Student: The target is a flowering-plant phosphatidylethanolamine-binding protein: MAQESLRLVSHQIASQDGRLPRQYSAEGQGAKKDISPPLEWYGVPEGTKSLALVVQDVDAPDPDRPVVPWTHWVVANIPPDTKGLPEGFSGGGAGAGREFGGLQEGVNDWKQPGWRGPVPPSRGHRIQFRLYALDDEVHLGNKVTADKLMDAIEGHVLGQAELTAVYEG
The starting design is a 74-residue minibinder: MKTEREEEKEYLRYVIRYLADMFAYADEKPEEIEKQLEEALKEAEKYMDEEEYKKLYKKYKRELKKAKKKLEEQ

Here is the predicted structure of the unmutated complex.
């Protein structure tokens, strides 16, 4: 029996042909700015005990001369029975809600918790959302960075998925 | 309507800001980040008048000093 592959989608990003909508950037759209994008996922492998999400600008600071991936969001210990994260999840208290169990938002590369959106103007940066299904929870204490999370999950990944959005704002 | 020169100036401000953040907070490749920041500042001088450039340079001189002090504490 073939196991369904883990998949990560965002209808808001898909509706813009893969471009990151402005409300998720630091520039914003109307009254909404710097809010985390909505995400949905499917095909969580059997045996998954938690999910983790790392979001990085892989073209930082410039797609013609990238230096290091720049982390915009880290989320750990997502309950395995969740189906996604709603729009504006980050920083709004929903991440601390009981409905998401012991979910923890780590720190972005500005050393602040939660999502921080890309800043305009941009010449087309790839923002990669990487979701990992894990056979265990992670216990990394406070201020989990992308590097700490990636080190901790090595050897524990049951499945992974990637969604790429292009920010051109 | 923006001119090509104005677009380049705006983009250089963005890249410089991003490089300064990277220099202040990144754990990797501090020498490459600093080199690129210095190059971007030099390029920006070509597109900015003296007053504009002095404001930009002063802003990032503060950021560079803060970041280098942090590295010395490690």
């Amino acid at each position: 029996m073939a196991q369904e592959s883990l998949r990560l989608v965002s209808h808001q990003i898909a509706s813009q042909d893969g471009r990151l909508p402005r409300q998720y950037s630091a520039e914003g759209q109307g009254a909404k700015k710097d809010i985390s994008p909505p995400l949905e996922w499917y095909g969580v492998p059997e045996g998954t005990k938690s999910l983790a999400l790392v979001v990085q600008d892989v073209d930082a600071p410039d797609p013609d001369r990238p230096v290091v991936p720049w982390t915009h969001w880290v989320v750990a210990n997502i309950p395995p029975d969740t189906k996604g994260l709603p729009e504006g999840f980050s920083g709004g208290g929903a991440g601390a809600g009981r409905e998401f169990g012991g979910l923890q938002e780590g720190v972005n590369d500005w050393k602040q918790p939660g999502w921080r959106g890309p800043v305009p103007p941009s010449r087309g940066h790839r923002i990669q959302f990487r979701l990992y299904a894990l056979d265990d929870e992670v216990h990394l204490g406070n201020k989990v960075t992308a590097d700490k999370l990636m080190d901790a999950i090595e050897g524990h990944v049951l499945g992974q998925a990637e969604l790429t959005a292009v920010y051109e704002g | 309507m923006k001119t090509e020169r104005e677009e380049e100036k705006e983009y250089l401000r963005y890249v410089i800001r991003y490089l300064a953040d990277m220099f202040a907070y990144a754990d990797e490749k501090p020498e490459e980040i600093e080199k690129q920041l210095e190059e971007a500042l030099k390029e920006a001088e070509k597109y900015m008048d003296e007053e504009e450039y002095k404001k930009l340079y002063k802003k990032y001189k503060r950021e560079l000093k803060k970041a280098k002090k942090k590295l010395e504490e490690q």
Where do they meet?

Tutor: Mostly on target loops, where Ala60, Pro61, Trp70, Trp110 and Val119 to Pro121 offer nonpolar surfaces among charged residues. The binder's first helix lies across these, helped by the following loop and second helix. All structures and binding changes here are computed, with none confirmed by measurement.

Student: The first mutant swaps two binder residues, Asp21Gly and Ile33Val. Asp21, in the first helix, hydrogen-bonds to target Trp110; Ile33, in the second, grazes target Val67. Stronger binder, weaker binder or no change?

Tutor: Much weaker, by prediction, with no reliable pose. Flexible glycine may loosen the helix, though the swaps' effects cannot be separated. The starting design remains our template, the best so far.

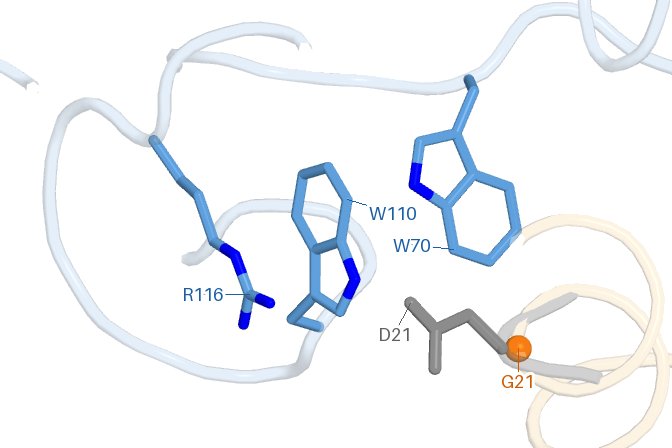
Asp21Gly overlaid near target Trp70, Trp110 and Arg116, with the old side chain gray, the new orange and target residues blue. These views use one predicted model apiece and draw its polar contacts as dashes; the discussion ignores those that don't recur across predictions.

Student: Glu8 and Glu39 form salt bridges with target Arg123 and Arg65. After Glu8Pro and Glu39Lys, does the binder attach better?

Tutor: No, it is predicted to attach far less well. No clear placement emerges. Proline may disrupt the first helix, and lysine may repel the arginine.

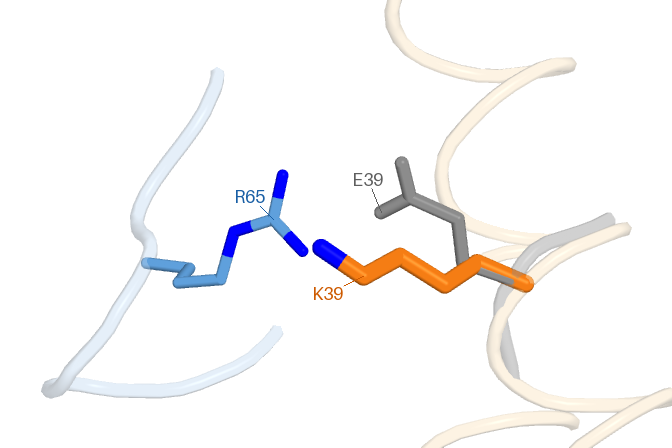
Glu39Lys overlaid beside target Arg65.

Student: Glu8Trp replaces that same partner of target Arg123, and Ala26Phe enlarges a loop residue touching target Trp70. Does this mutant enhance binding?

Tutor: No, it greatly reduces predicted binding, leaving the pose uncertain. A lost charge pair or crowding at the tryptophan could be responsible.

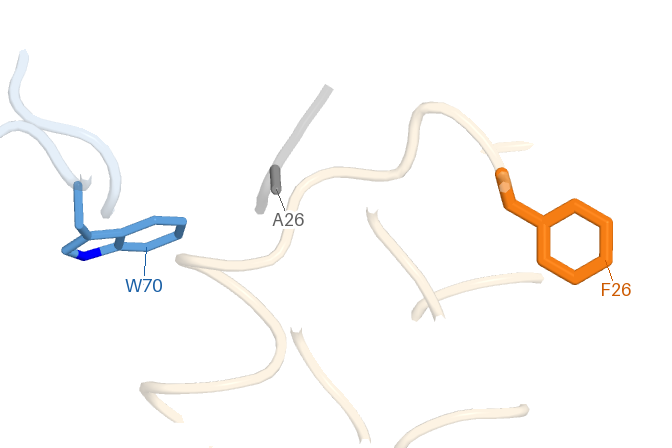
Ala26Phe overlaid beside target Trp70.

Student: Asp21Lys reverses the charge beside target Trp110. Lys29Tyr replaces a loop residue touching target Val68 and hydrogen-bonding to Val67's backbone. Gain or loss?

Tutor: A large predicted loss, without a dependable pose. Lysine may be unwelcome near target Arg116, or tyrosine may fit the loop poorly.

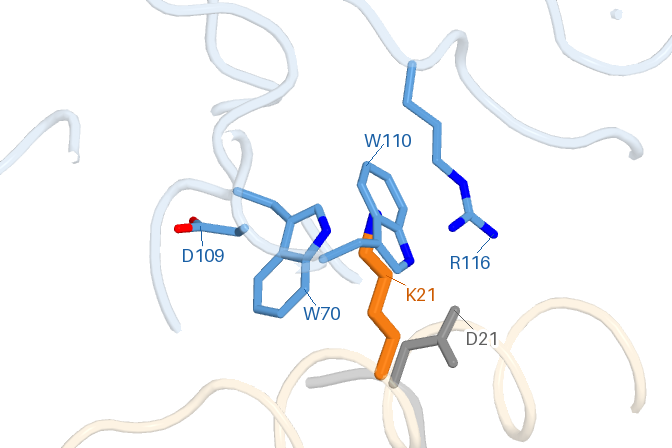
Asp21Lys overlaid near target Trp70, Asp109, Trp110 and Arg116.

Student: Tyr11 hydrogen-bonds to target Asp62 and leans on Arg123; the binder's loop residue Asp27 pairs with target Lys111. How would you sort Tyr11Pro with Asp27Ser: stronger, weaker or unchanged?

Tutor: Far weaker in the prediction, with no settled placement. Proline probably distorts the first helix, and serine cannot keep the salt bridge.

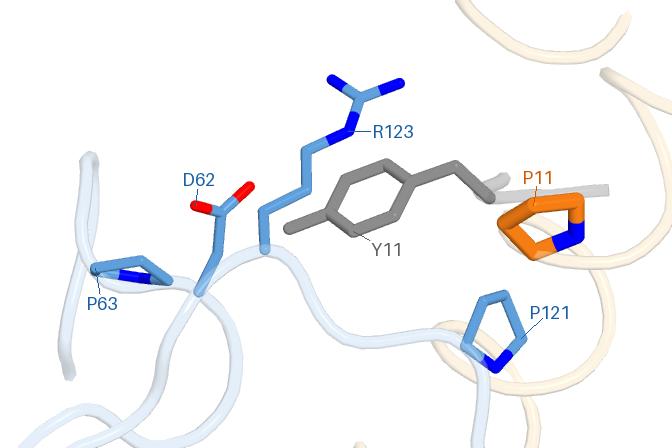
Tyr11Pro overlaid near target Asp62, Pro63, Pro121 and Arg123.

Student: Tyr18 hydrogen-bonds to target Asp57 amid Ala60, Pro61, Trp70 and His125; binder Leu19 also touches that proline. Is attachment better after Tyr18Phe and Leu19Met?

Tutor: No, it is predicted to be about as before, so the template stays. Met19 keeps the proline contact, Phe18 loses target Asp57 and His125, and the binder lets go of target Trp110. New contacts with target Val67, Val68 and Val119's backbone may compensate.

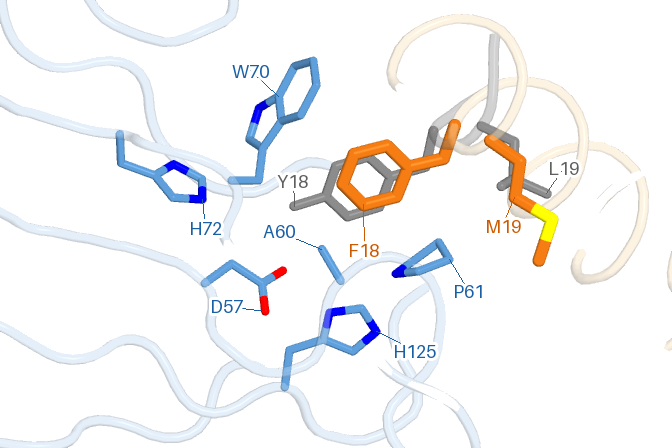
Tyr18Phe and Leu19Met with target Asp57, Pro61, Trp70 and His125.

Student: Asp21 rests against target Trp110, and Gln36, in the second helix, against target Arg65. Do Asp21His and Gln36Asp enhance binding?

Tutor: No, they reduce modelled binding. The binder sits differently, with His21 against target Val119 to Pro121 and Asp36 paired with target Lys111. This arrangement apparently suits the site less well.

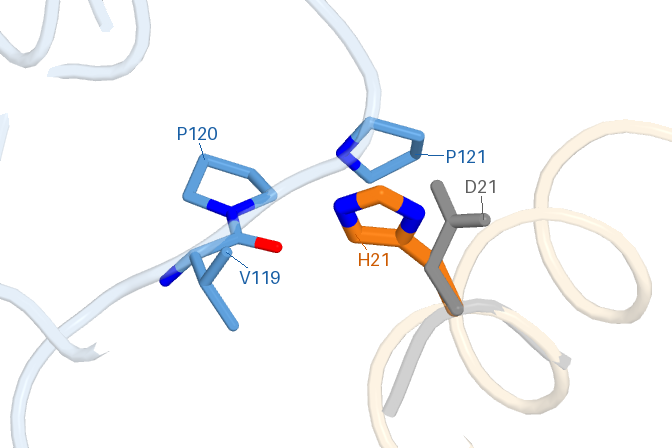
Asp21His in the mutant's pose, with target Val119, Pro120 and Pro121.

Student: Met22 nestles among target Ala60, Pro61 and Trp70, while the binder's Glu28 lies near like-charged target Asp147. Would Met22Gln with Glu28Arg be a gain or a loss?

Tutor: A large computed loss, with no trustworthy pose. Placing a polar amide in that greasy patch may outweigh any relief of repulsion.

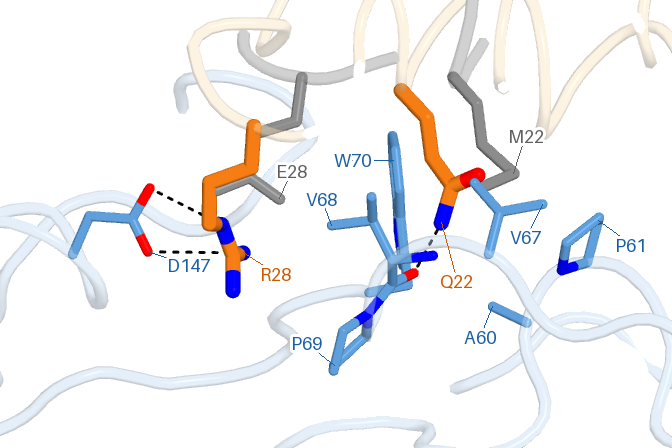
Met22Gln and Glu28Arg with target Ala60, Pro61, Trp70 and Asp147.

Student: Leu19Ala trims a contact with target Pro61, and Gln36Phe replaces one with target Arg65. Stronger, weaker or no change?

Tutor: Stronger, by prediction, and this becomes the template. Ala19 still touches the proline, while Phe36 spreads across target Pro61, Asp62, Arg65 and Val67. The ring plausibly covers this loop better, perhaps with alanine making room. The gain comes despite Asp21 loosening from target Trp110 and Ala26 from target Trp70.

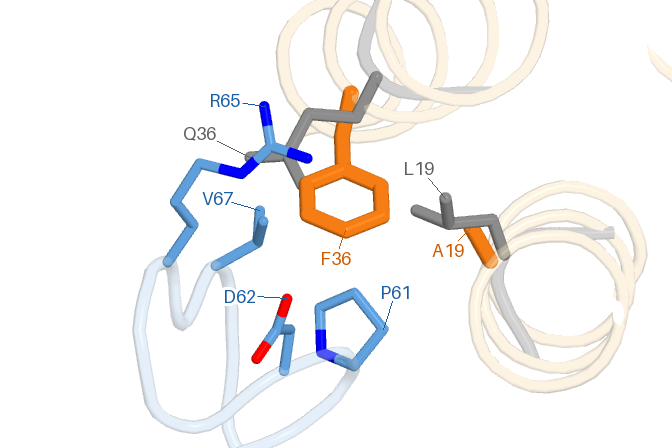
Gln36Phe and Leu19Ala with target Pro61, Asp62, Arg65 and Val67.

Student: Tyr14 lies along target Val119 to Pro121, and Met22 in the patch by target Trp70. After Tyr14Arg and Met22Phe, does the binder attach better?

Tutor: No, predicted attachment is much poorer, and the pose is unresolved. Arginine may cover the prolines badly, and rigid phenylalanine may not fit where methionine bends.

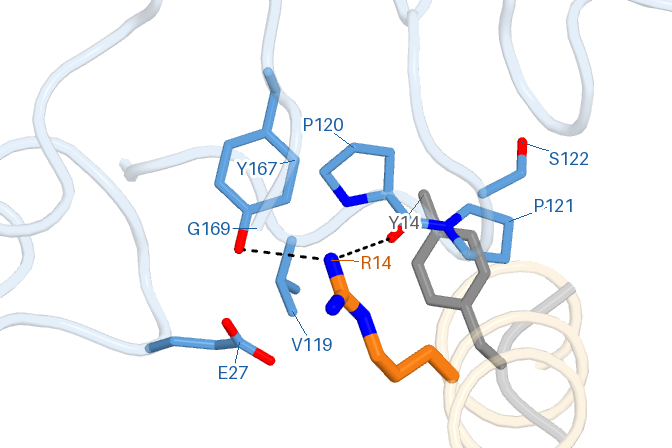
Tyr14Arg with target Val119, Pro120, Pro121 and Tyr167.

Student: In the first helix, Val15 touches target Asp62, while Arg17 has no lasting partner. Does Val15Asp with Arg17Glu enhance binding?

Tutor: No, it sharply reduces computed binding. The pose shifts, neither new residue holds a contact, and Tyr11 loses its hydrogen bond to target Asp62. Repulsion between the two aspartates may contribute.

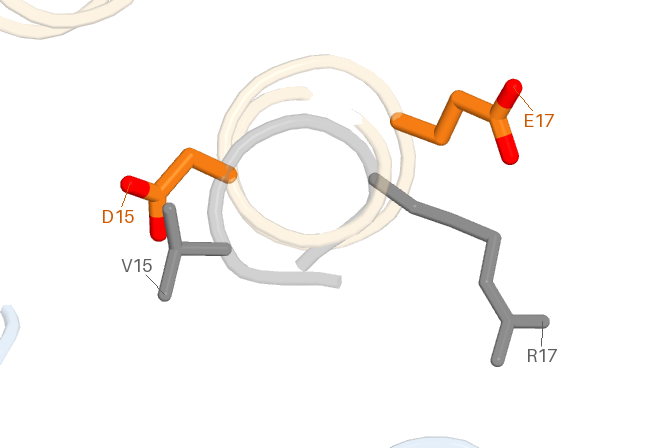
Val15Asp and Arg17Glu in the mutant's pose, with no target residue near enough to draw.

Student: Val15Ile alters that same contact with target Asp62, and Asp21Glu lengthens a residue now only brushing target Trp70 and Trp110. Gain or loss?

Tutor: A predicted gain, and both swaps join the template. Ile15 keeps its neighbor, while Glu21 rests on target Trp110, hydrogen-bonds to it and forms a salt bridge with target Arg116. The extra reach probably helps, though isoleucine may contribute too.

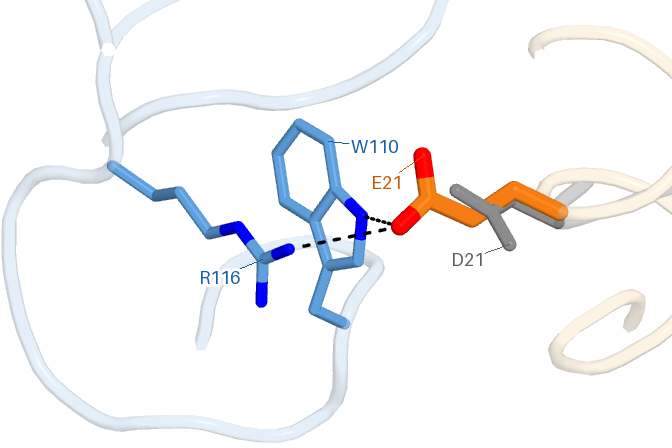
Asp21Glu with target Trp110 and Arg116.

Student: Ile15Val restores valine beside target Asp62, and Arg62Lys changes a residue in the binder's third helix with no regular target contact. Stronger, weaker or unchanged?

Tutor: Much weaker, as modelled, with no convincing pose. The contacts do not explain this, since both swaps are mild and earlier templates carry valine.

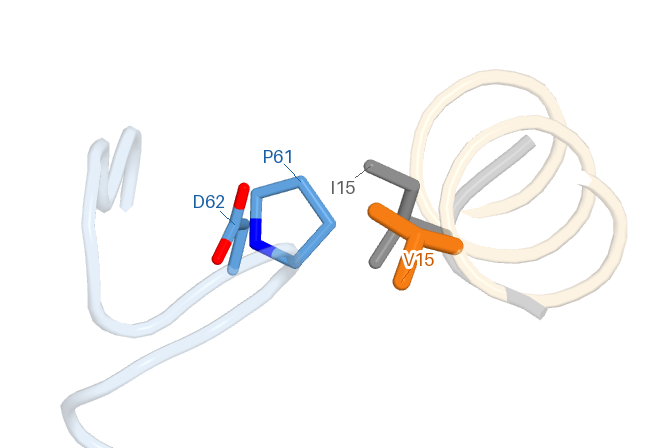
Ile15Val overlaid near target Pro61 and Asp62.

Student: Tyr14 covers target Val119 to Pro121, hydrogen-bonding to the backbone, and Tyr25 touches target Trp70 and Trp110. Is attachment better after Tyr14Ala and Tyr25Asn?

Tutor: No, it is expected to be far worse. The binder finds no definite position, probably because removing two rings strips away much of its packing surface.

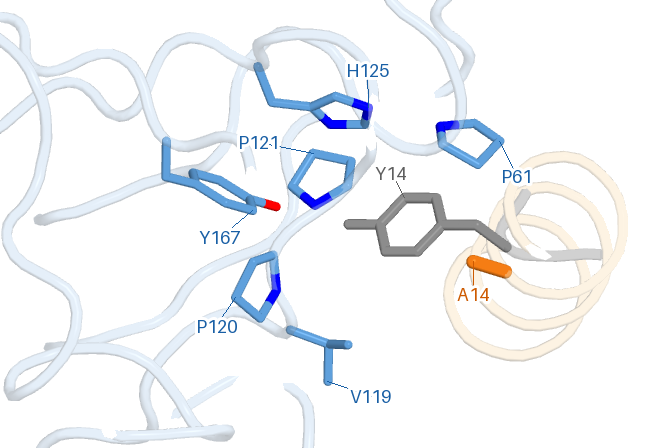
Tyr14Ala overlaid near target Val119, Pro120, Pro121 and His125.

Student: Ile15 meets target Asp62, and Met22 meets target Ala60, Pro61 and Trp70. Do Ile15Asn and Met22Val enhance binding?

Tutor: No, predicted binding falls steeply. In a shifted pose, Asn15 only skims the target, Val22 misses target Pro61, and Glu21 loses its bridge to target Arg116. A polar residue and a shorter one may seat the helix poorly.

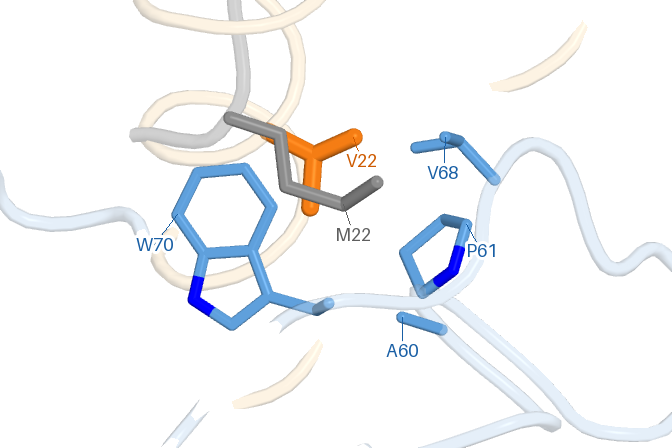
Met22Val with target Ala60, Pro61, Val68 and Trp70.

Student: Tyr11 now hydrogen-bonds to target Asp62 and His125 and leans on Arg123; binder Glu39 has no stable partner. Would Tyr11Gln with Glu39Gln be a gain or a loss?

Tutor: A large predicted loss, with placement in doubt. Losing the well-connected ring seems the likelier cause, though neither swap appears alone.

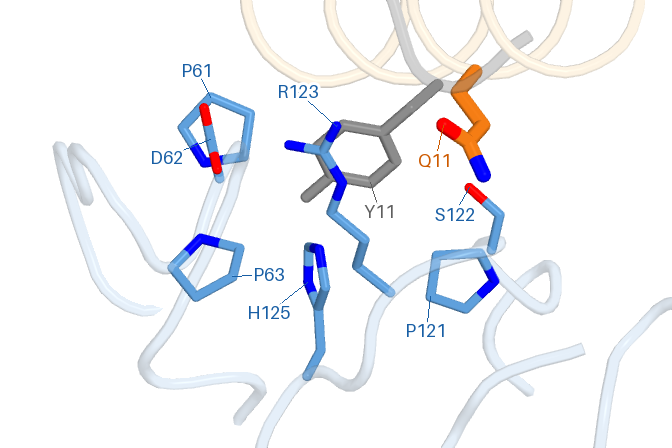
Tyr11Gln overlaid near target Asp62, Arg123 and His125.

Student: Which design is best overall?

Tutor: The one carrying Val15Ile, Leu19Ala, Asp21Glu and Gln36Phe, with a confidently modelled interface and far better predicted binding than the start: MKTEREEEKEYLRYIIRYAAEMFAYADEKPEEIEKFLEEALKEAEKYMDEEEYKKLYKKYKRELKKAKKKLEEQ

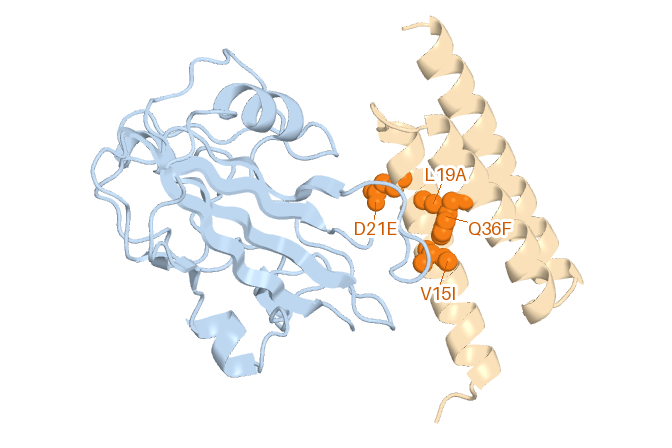
The final complex, with the target pale blue, the binder pale orange and changed side chains as orange spheres.

Student: What does this target want from a binder?

Tutor: The predictions favor an aromatic face on the first helix: Tyr11 by target Asp62 and Arg123, Tyr14 along target Val119 to Pro121, and Tyr25 against both target tryptophans. Position 18 carries a ring too, though its hydroxyl appears dispensable alongside Met19. Flexible, nonpolar Met22 suits the patch by target Trp70.

They also favor small Ala19 together with broad Phe36 at the target's Pro61 loop, and nonpolar Ile15 together with Glu21, an acid long enough to reach target Arg116. Binder Glu8 and Asp27 pair with target Arg123 and Lys111.

They disfavor proline or glycine in the first helix, removing its rings, polar residues at binder positions 15 or 22, and positive charge at 21. Because every swap comes paired, these single-position preferences remain inferences.